Design review of a nanobody against a fungal Cx9C motif-containing protein 4

The target is mitochondrial Cx9C motif-containing protein 4 from Agaricomycetes incertae sedis, possibly a single domain of it: MSQGTPKPSEPPCQAEACALQACLNKNTYSPDKCDQHLRKLYKCCQSMYDSTDGKGESTACPMQSVVLRWLKTHGESP

The starting binder is a 114-residue nanobody (VHH): DVQLQESGGGLVQAGGSLRLSCAASGSILDLVFIGWWRQAPGKEREFVARILFFGSEVLADSVKGRFTISIDSAENTLALQMNRLKPEDTAVYYCFAYRSGEYWGQGTQVTVSS

Folding the sequences together gives this model.
């Protein structure tokens, strides 16, 4: 479960958010090169929302509607 | 769609300060990031600063220590506090957001006189 007993220093999907941040830091002028990292983050957020019936929250995740819109517009990737 | 509107530009003497604001449609915390770019006459648009929705900030080396970026989530606005301004900071400053692509404001002129 993403709500385990460890210190609450890691919200759900934080690892994916950190990967996105690192990519964006390296690609300041070309954020589109980081879209695969954004997709991975948003897929993680979608799974969190699905497993909590849309009621879960994470500082690493935007609102569910934003995640769904982005994934629909950019399609699923394998 | 994200609509962005800048304000706060103007004329200021070197060494002075200005605070730019950017109002966004929809919650800023639902963007991947929001920030500032600038374009001086005859130059390419250059990155100034950004903040990711989970709070991480990045500033260009040329403005570190002089500019501060922040979000006021209650007002749903992005701010850029510009201190110790130099003539080289003269440019049109654009609010920029990224989510399902790039979204730009119309820009606000900042002029720093020597």
């Amino acid at each position: 479960m993403s709500q385990g007993t460890p210190k609450p220093s890691e919200p759900p999907c934080q690892a994916e958010a950190c990967a996105l941040q690192a990519c964006l830091n390296k690609n300041t002028y070309s954020p589109d090169k980081c879209d695969q990292h954004l997709r991975k983050l948003y897929k993680c957020c979608q799974s969190m929302y699905d497993s909590t019936d849309g009621k879960g929250e994470s500082t690493a995740c935007p609102m569910q509607s934003v995640v769904l819109r982005w994934l629909k517009t950019h399609g699923e990737s394998p | 769609d994200v609509q962005l509107q800048e304000s706060g530009g103007g004329l200021v003497q070197a060494g002075g300060s200005l605070r730019l604001s950017c109002a966004a449609s929809g919650s800023i915390l639902d963007l991947v990031f929001i920030g500032w770019w600038r374009q001086a006459p005859g130059k390419e648009r250059e990155f100034v600063a950004r903040i990711l929705f989970f709070g991480s900030e990045v500033l260009a080396d040329s403005v570190k220590g002089r500019f501060t970026i922040s979000i006021d989530s209650a007002e749903n606005t992005l701010a850029l506090q510009m201190n110790r301004l130099k003539p080289e900071d003269t440019a049109v400053y654009y609010c920029f957001a990224y989510r399902s692509g790039e979204y730009w404001g119309q820009g606000t002129q900042v002029t720093v006189s020597s």

The site spans the target's helices at A17–N25, P31–Y42 and V66–W70, along with loop residues T28, Y29, T59–P62 and H74. At the start, the nanobody's CDR2 meets the first of these helices and the A60–P62 loop, CDR1 and CDR3 reach the other two helices, and framework residues W37 and F47 rest against the target's T28–Y29 loop. Numbering is sequential along each chain and follows no antibody scheme. All structures and binding effects here are computed, not measured.

The first variant, E102R in CDR3, leaves predicted binding essentially unchanged. The glutamate only grazes the target's P31, whereas arginine forms a salt bridge with the target's D32. The charges match, but the pair may be too exposed to water to add much, and E102 stays.

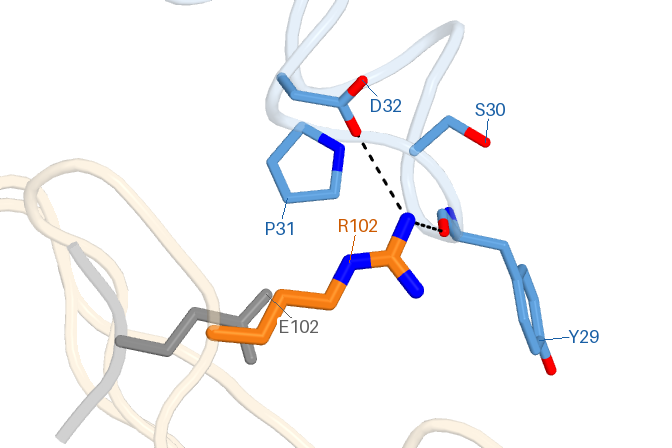
E102R beside the target's P31 and D32, with the old side chain in gray, the new one in orange and target residues in blue. These views use one predicted model apiece and draw its polar contacts as dashes; some don't hold up in repeat predictions, and the text doesn't count them.

F33L/F54I/Y98L, one replacement in each CDR, underperforms the starting design in silico. Beforehand, F33 lies against the target's L24 and P31, F54 against A17 and Q21, and Y98 against P31 with a hydrogen bond to D35. The model cannot place the variant reliably. Losing three rings may remove too much contact surface, though no single replacement can be blamed.

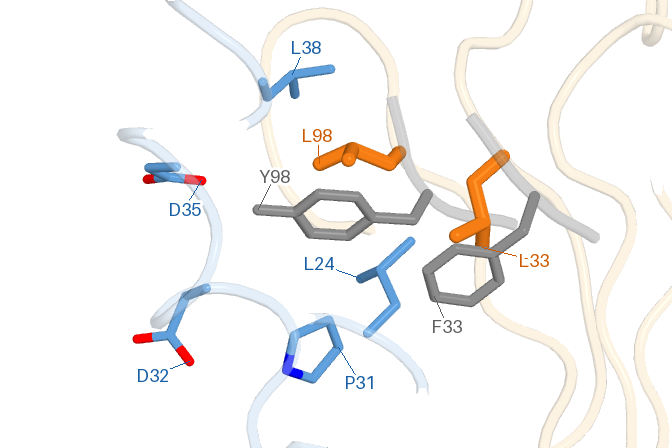
Y98L and F33L near the target's L24, P31, D35 and L38.

Y98W alone makes little difference to the modelled interaction. The larger ring keeps the contact with the target's P31, adds L24 and L38, and hydrogen-bonds to D32 instead of D35, while the binder's R99 loses its backbone hydrogen bond to W70. Gains and losses seem to cancel, so tyrosine remains.

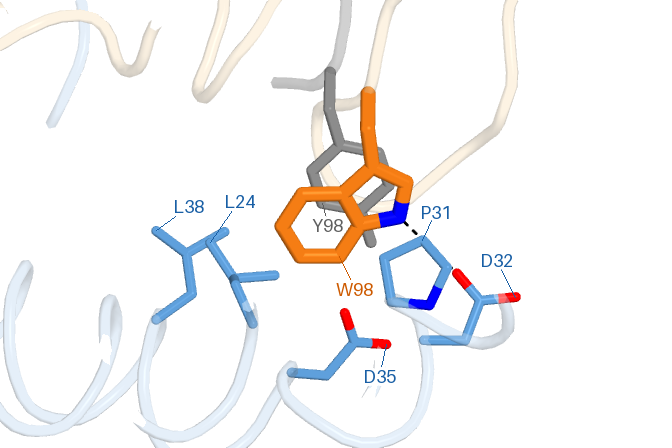
Y98W among the target's L24, P31, D32, D35 and L38.

With F53M in CDR2, predicted binding is about the same. Phenylalanine covers a largely hydrophobic patch formed by the target's L41, A60, C61 and P62, while methionine makes no lasting contact. The binder's neighboring F54 picks up L20, L41 and A60, which probably compensates. F53 is retained.

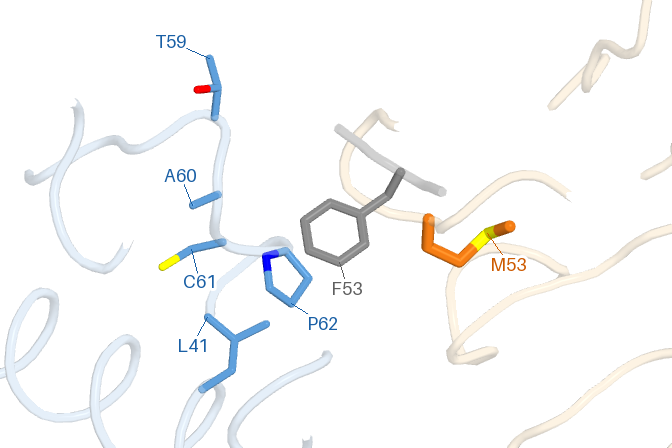
F53M by the target's L41 and T59–P62 loop.

V58Q, also in CDR2, is predicted to strengthen binding. Valine scarcely reaches the target's N25, and the longer glutamine settles against it. An amide is plausibly a better neighbor for asparagine than a short hydrocarbon, although no hydrogen bond appears in this model. This variant becomes the best design so far.

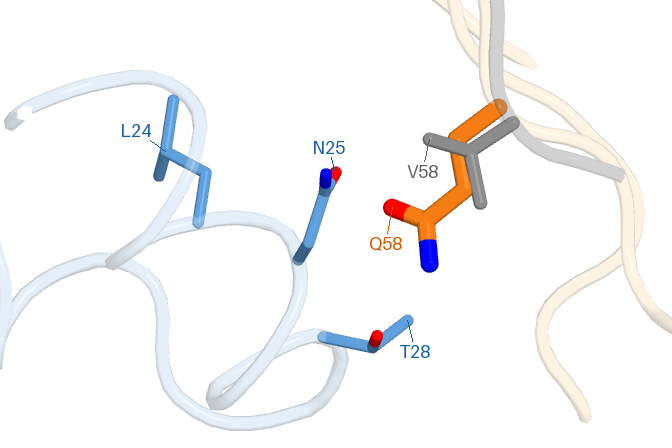
V58Q next to the target's L24, N25 and T28.

Adding F33Y/S56N/S100T makes the modelled interaction weaker. In CDR1, Y33 loses phenylalanine's contact with the target's L24 and only brushes P31. In CDR2, N56 hydrogen-bonds to Q21 just as serine does. In CDR3, T100 goes beyond serine's faint contacts to lie against R69 and form a backbone hydrogen bond with H74. Other contacts shift both ways, including loss of the binder's F47 backbone bond to the target's Y29. The cause cannot be isolated, and all three replacements are dropped.

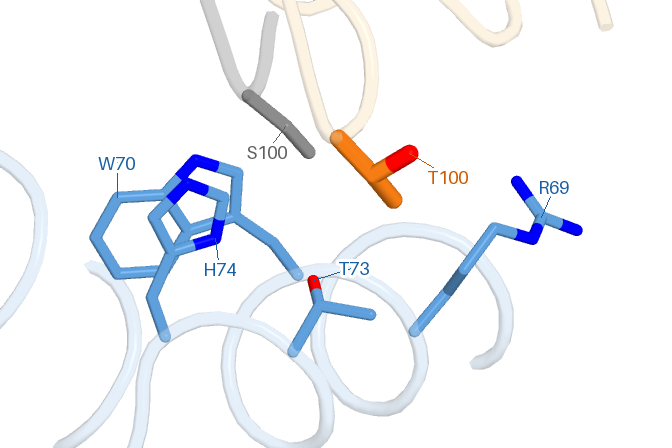
S100T near the target's R69, W70, T73 and H74.

G55F makes the nanobody less likely to bind, by the model. This CDR2 glycine has no consistent target contact, and the variant yields no dependable pose. A third consecutive phenylalanine, after F53 and F54, may crowd the loop as it stands.

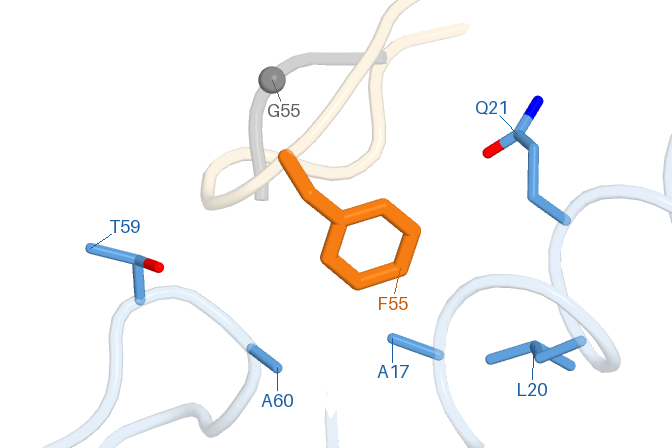
G55F near the target's A17, L20, Q21, T59 and A60.

Predicted binding is sharply reduced by R50Q in CDR2. Arginine lies against the target's L24, and in the starting model it also hydrogen-bonds to the L24 backbone and to N25. With glutamine, the complex cannot be modelled with confidence. The shorter, neutral side chain probably cannot match arginine's reach to the end of this helix.

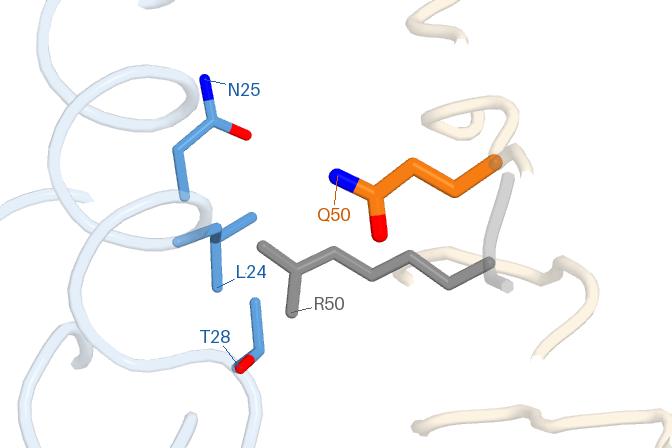
R50Q beside the target's L24, N25 and T28.

F53A is predicted to weaken binding. In the best design so far, the ring contacts the target's L41, Y42 and A60–P62, and with alanine no reliable pose emerges. Since methionine is tolerated here, the loop may need some hydrophobic bulk at this position without strictly needing a ring.

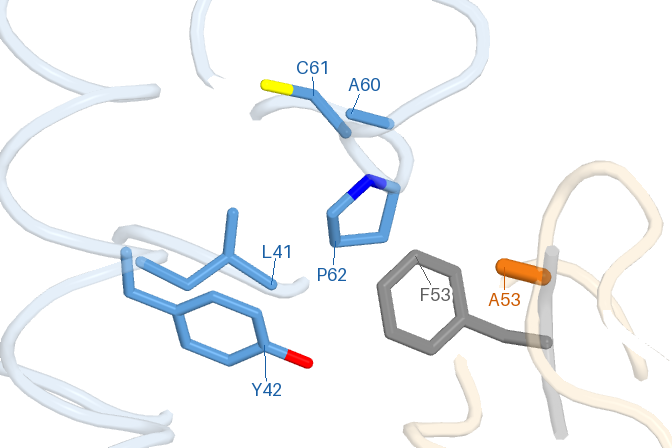
F53A facing the target's L41, Y42, A60, C61 and P62.

S100L performs about as well in silico as the best design so far. Serine only skims the target's W70, T73 and H74, while leucine presses against R69, W70 and T73. The binder also gains contacts with Q21 and loses one with T28. The extra packing brings no evident benefit, so serine is kept.

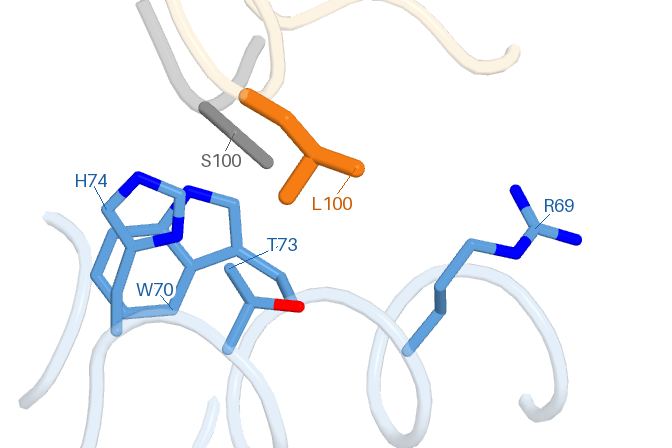
S100L alongside the target's R69, W70, T73 and H74.

Predicted binding also holds level with F54W. Tryptophan keeps phenylalanine's contact with the target's A17, adds L20 and hydrogen-bonds to Q21, but the binder's L52 shifts from L24 to Q21. This looks like an even exchange, and it is not carried forward.

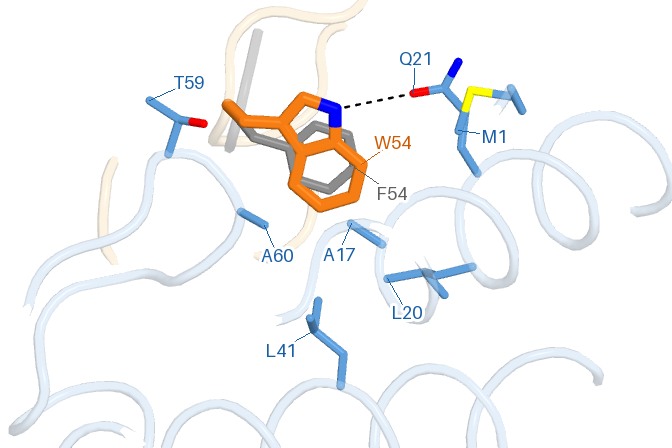
F54W near the target's A17, L20, Q21 and L41.

With R99D in CDR3, the modelled interaction gets much stronger. Arginine puts a positive charge close to the target's R69, and aspartate removes that repulsion while preserving the backbone hydrogen bond to W70. The binder's Y98 gains a hydrogen bond to the backbone of the target's D32, S100 gains one to D35, and L52 meets Q21. No salt bridge to R69 appears, so the likely explanation is relief of the charge conflict and a better-seated loop. V58Q/R99D is now the best design so far.

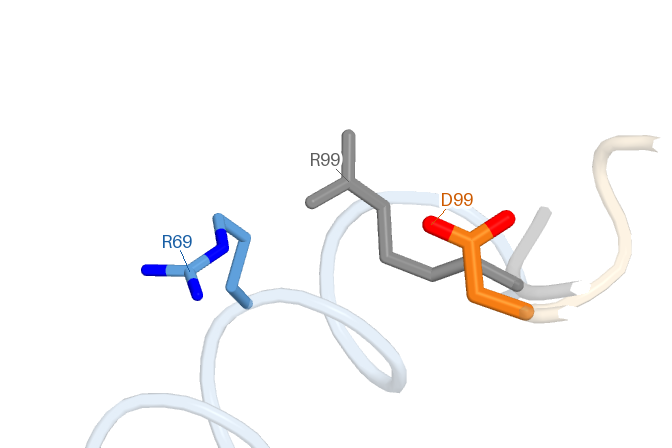
R99D and the target's R69.

L29H/F54L/G55F outperforms that design in silico. In CDR1, position 29 stays peripheral, trading a faint contact with the target's P62 for one with V66. The larger change is in CDR2: L54 moves to the target's A60, C61 and P62, while F55 takes over A17 and Q21 from the former F54 and adds L20. The binder's Q58 now hydrogen-bonds to N25 in place of R50, although F33 loses the target's L24 and E102 comes near the like-charged D32.

G55F is unfavorable on its own in the earlier background, so the smaller leucine may be making room for the ring. R99D has also arrived since then, and no variant separates these effects. All three replacements join the best design so far.

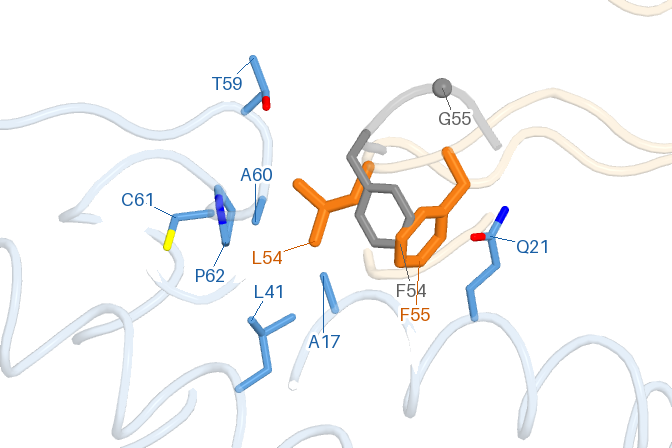
F54L and G55F between the target's A17, Q21 and T59–P62 loop.

Q58M greatly reduces predicted binding. Methionine still touches the target's N25 but cannot replace glutamine's hydrogen bond. The binder's R50 switches its hydrogen bond from the L24 backbone to N25, F47 loses its packing against the target's Y29, and F55 loses L20. New contacts with L24 and T28 do not make up the difference. Together with V58Q, this suggests that polarity matters here, beyond length alone.

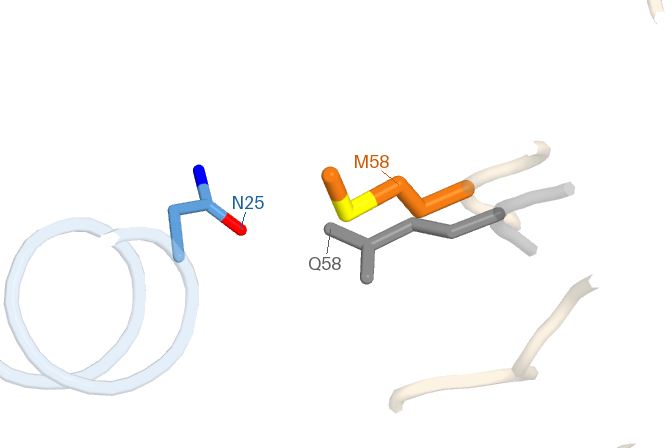
Q58M and the target's N25.

D30W/F33L/L52M makes the design less likely to bind, by the model. In CDR1, W30 lies against the target's R69 as aspartate does, but without the complementary charge, and L33 contacts L24 instead of P31. In CDR2, M52 firms up leucine's slight contact with L24. CDR3 loses its hydrogen bonds from Y98 to the target's D32 backbone and from S100 to W70, though Y98 gains one to the P31 backbone. Any of these changes could contribute, and the variant is set aside.

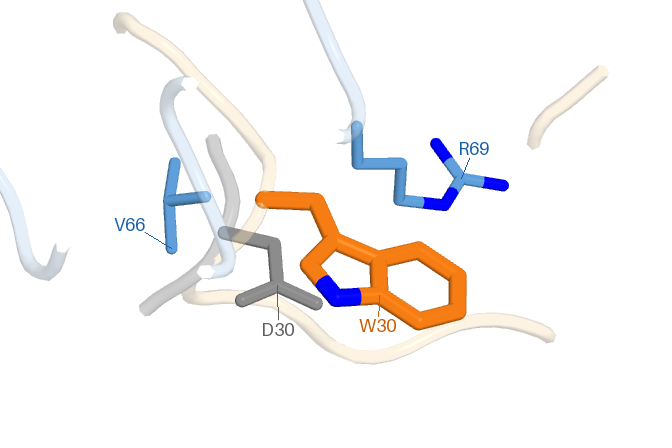
D30W near the target's V66 and R69.

F33L/L54F/D99S is predicted to weaken binding considerably. L33 gives up the target's P31 and finds no stable partner, while F54 touches A60 and P62 but misses leucine's contact with C61. S99 keeps the backbone hydrogen bond to W70 but lacks a negative charge to complement R69. Hydrogen bonds from the binder's F47, Y98 and S100 to the target's Y29, D32 and D35, respectively, also disappear. The replacements cannot be judged separately, and none is kept.

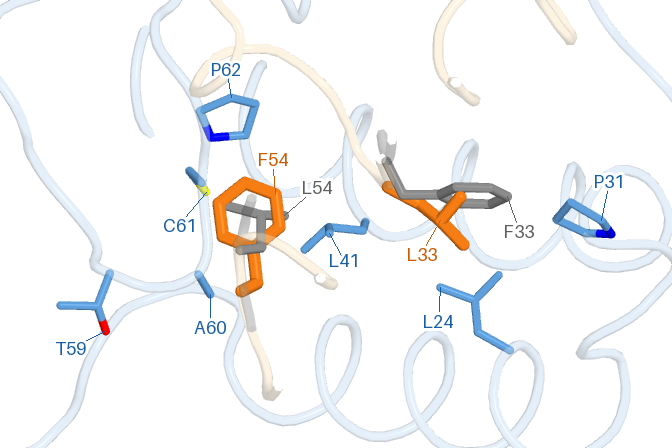
L54F and F33L with the target's L24, P31, L41 and T59–P62 loop.

The best design overall is L29H/F54L/G55F/V58Q/R99D, which has a confidently modelled interface and far outperforms the starting nanobody in silico: DVQLQESGGGLVQAGGSLRLSCAASGSIHDLVFIGWWRQAPGKEREFVARILFLFSEQLADSVKGRFTISIDSAENTLALQMNRLKPEDTAVYYCFAYDSGEYWGQGTQVTVSS

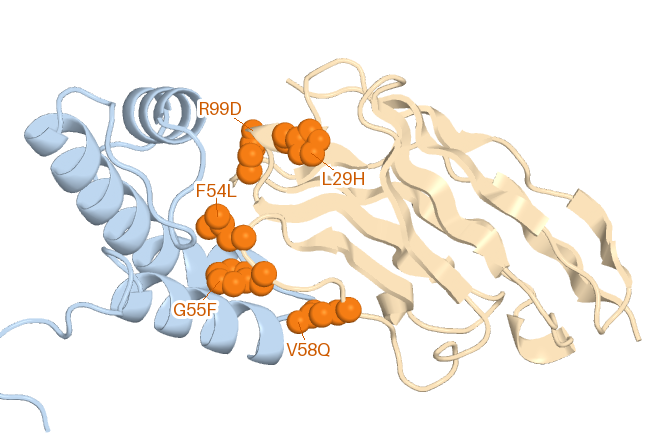
The final complex, with the target in pale blue, the binder in pale orange and side chains that differ from the start as orange spheres.

The predictions favor a binder that covers two largely hydrophobic patches and hydrogen-bonds along their borders. In CDR2, L54 covers the target's A60–P62 and F55 covers A17, L20 and Q21, an arrangement supported only as part of a combined change. Position 50 prefers the long arginine that reaches the target's L24 backbone, and position 58 prefers an amide facing N25. In CDR3, aspartate at 99 suits the neighborhood of the target's R69, an aromatic hydrogen-bond donor at 98 serves P31, D32 and D35, and S100 links D35 and W70. The binder's W37 and F47 hold the target's T28–Y29 loop throughout much of the series, and its V32 and F33 cover L38 and P31.

The predictions argue against a positive charge at binder position 99, glutamine at 50, methionine at 58, alanine at 53, and adding a ring at 55 while F54 remains. Every variant that replaces F33 does worse in silico, but always alongside other replacements, so keeping it is a precaution. Extra contacts alone, whether from W54, W98, L100 or an R102 salt bridge, bring no predicted gain.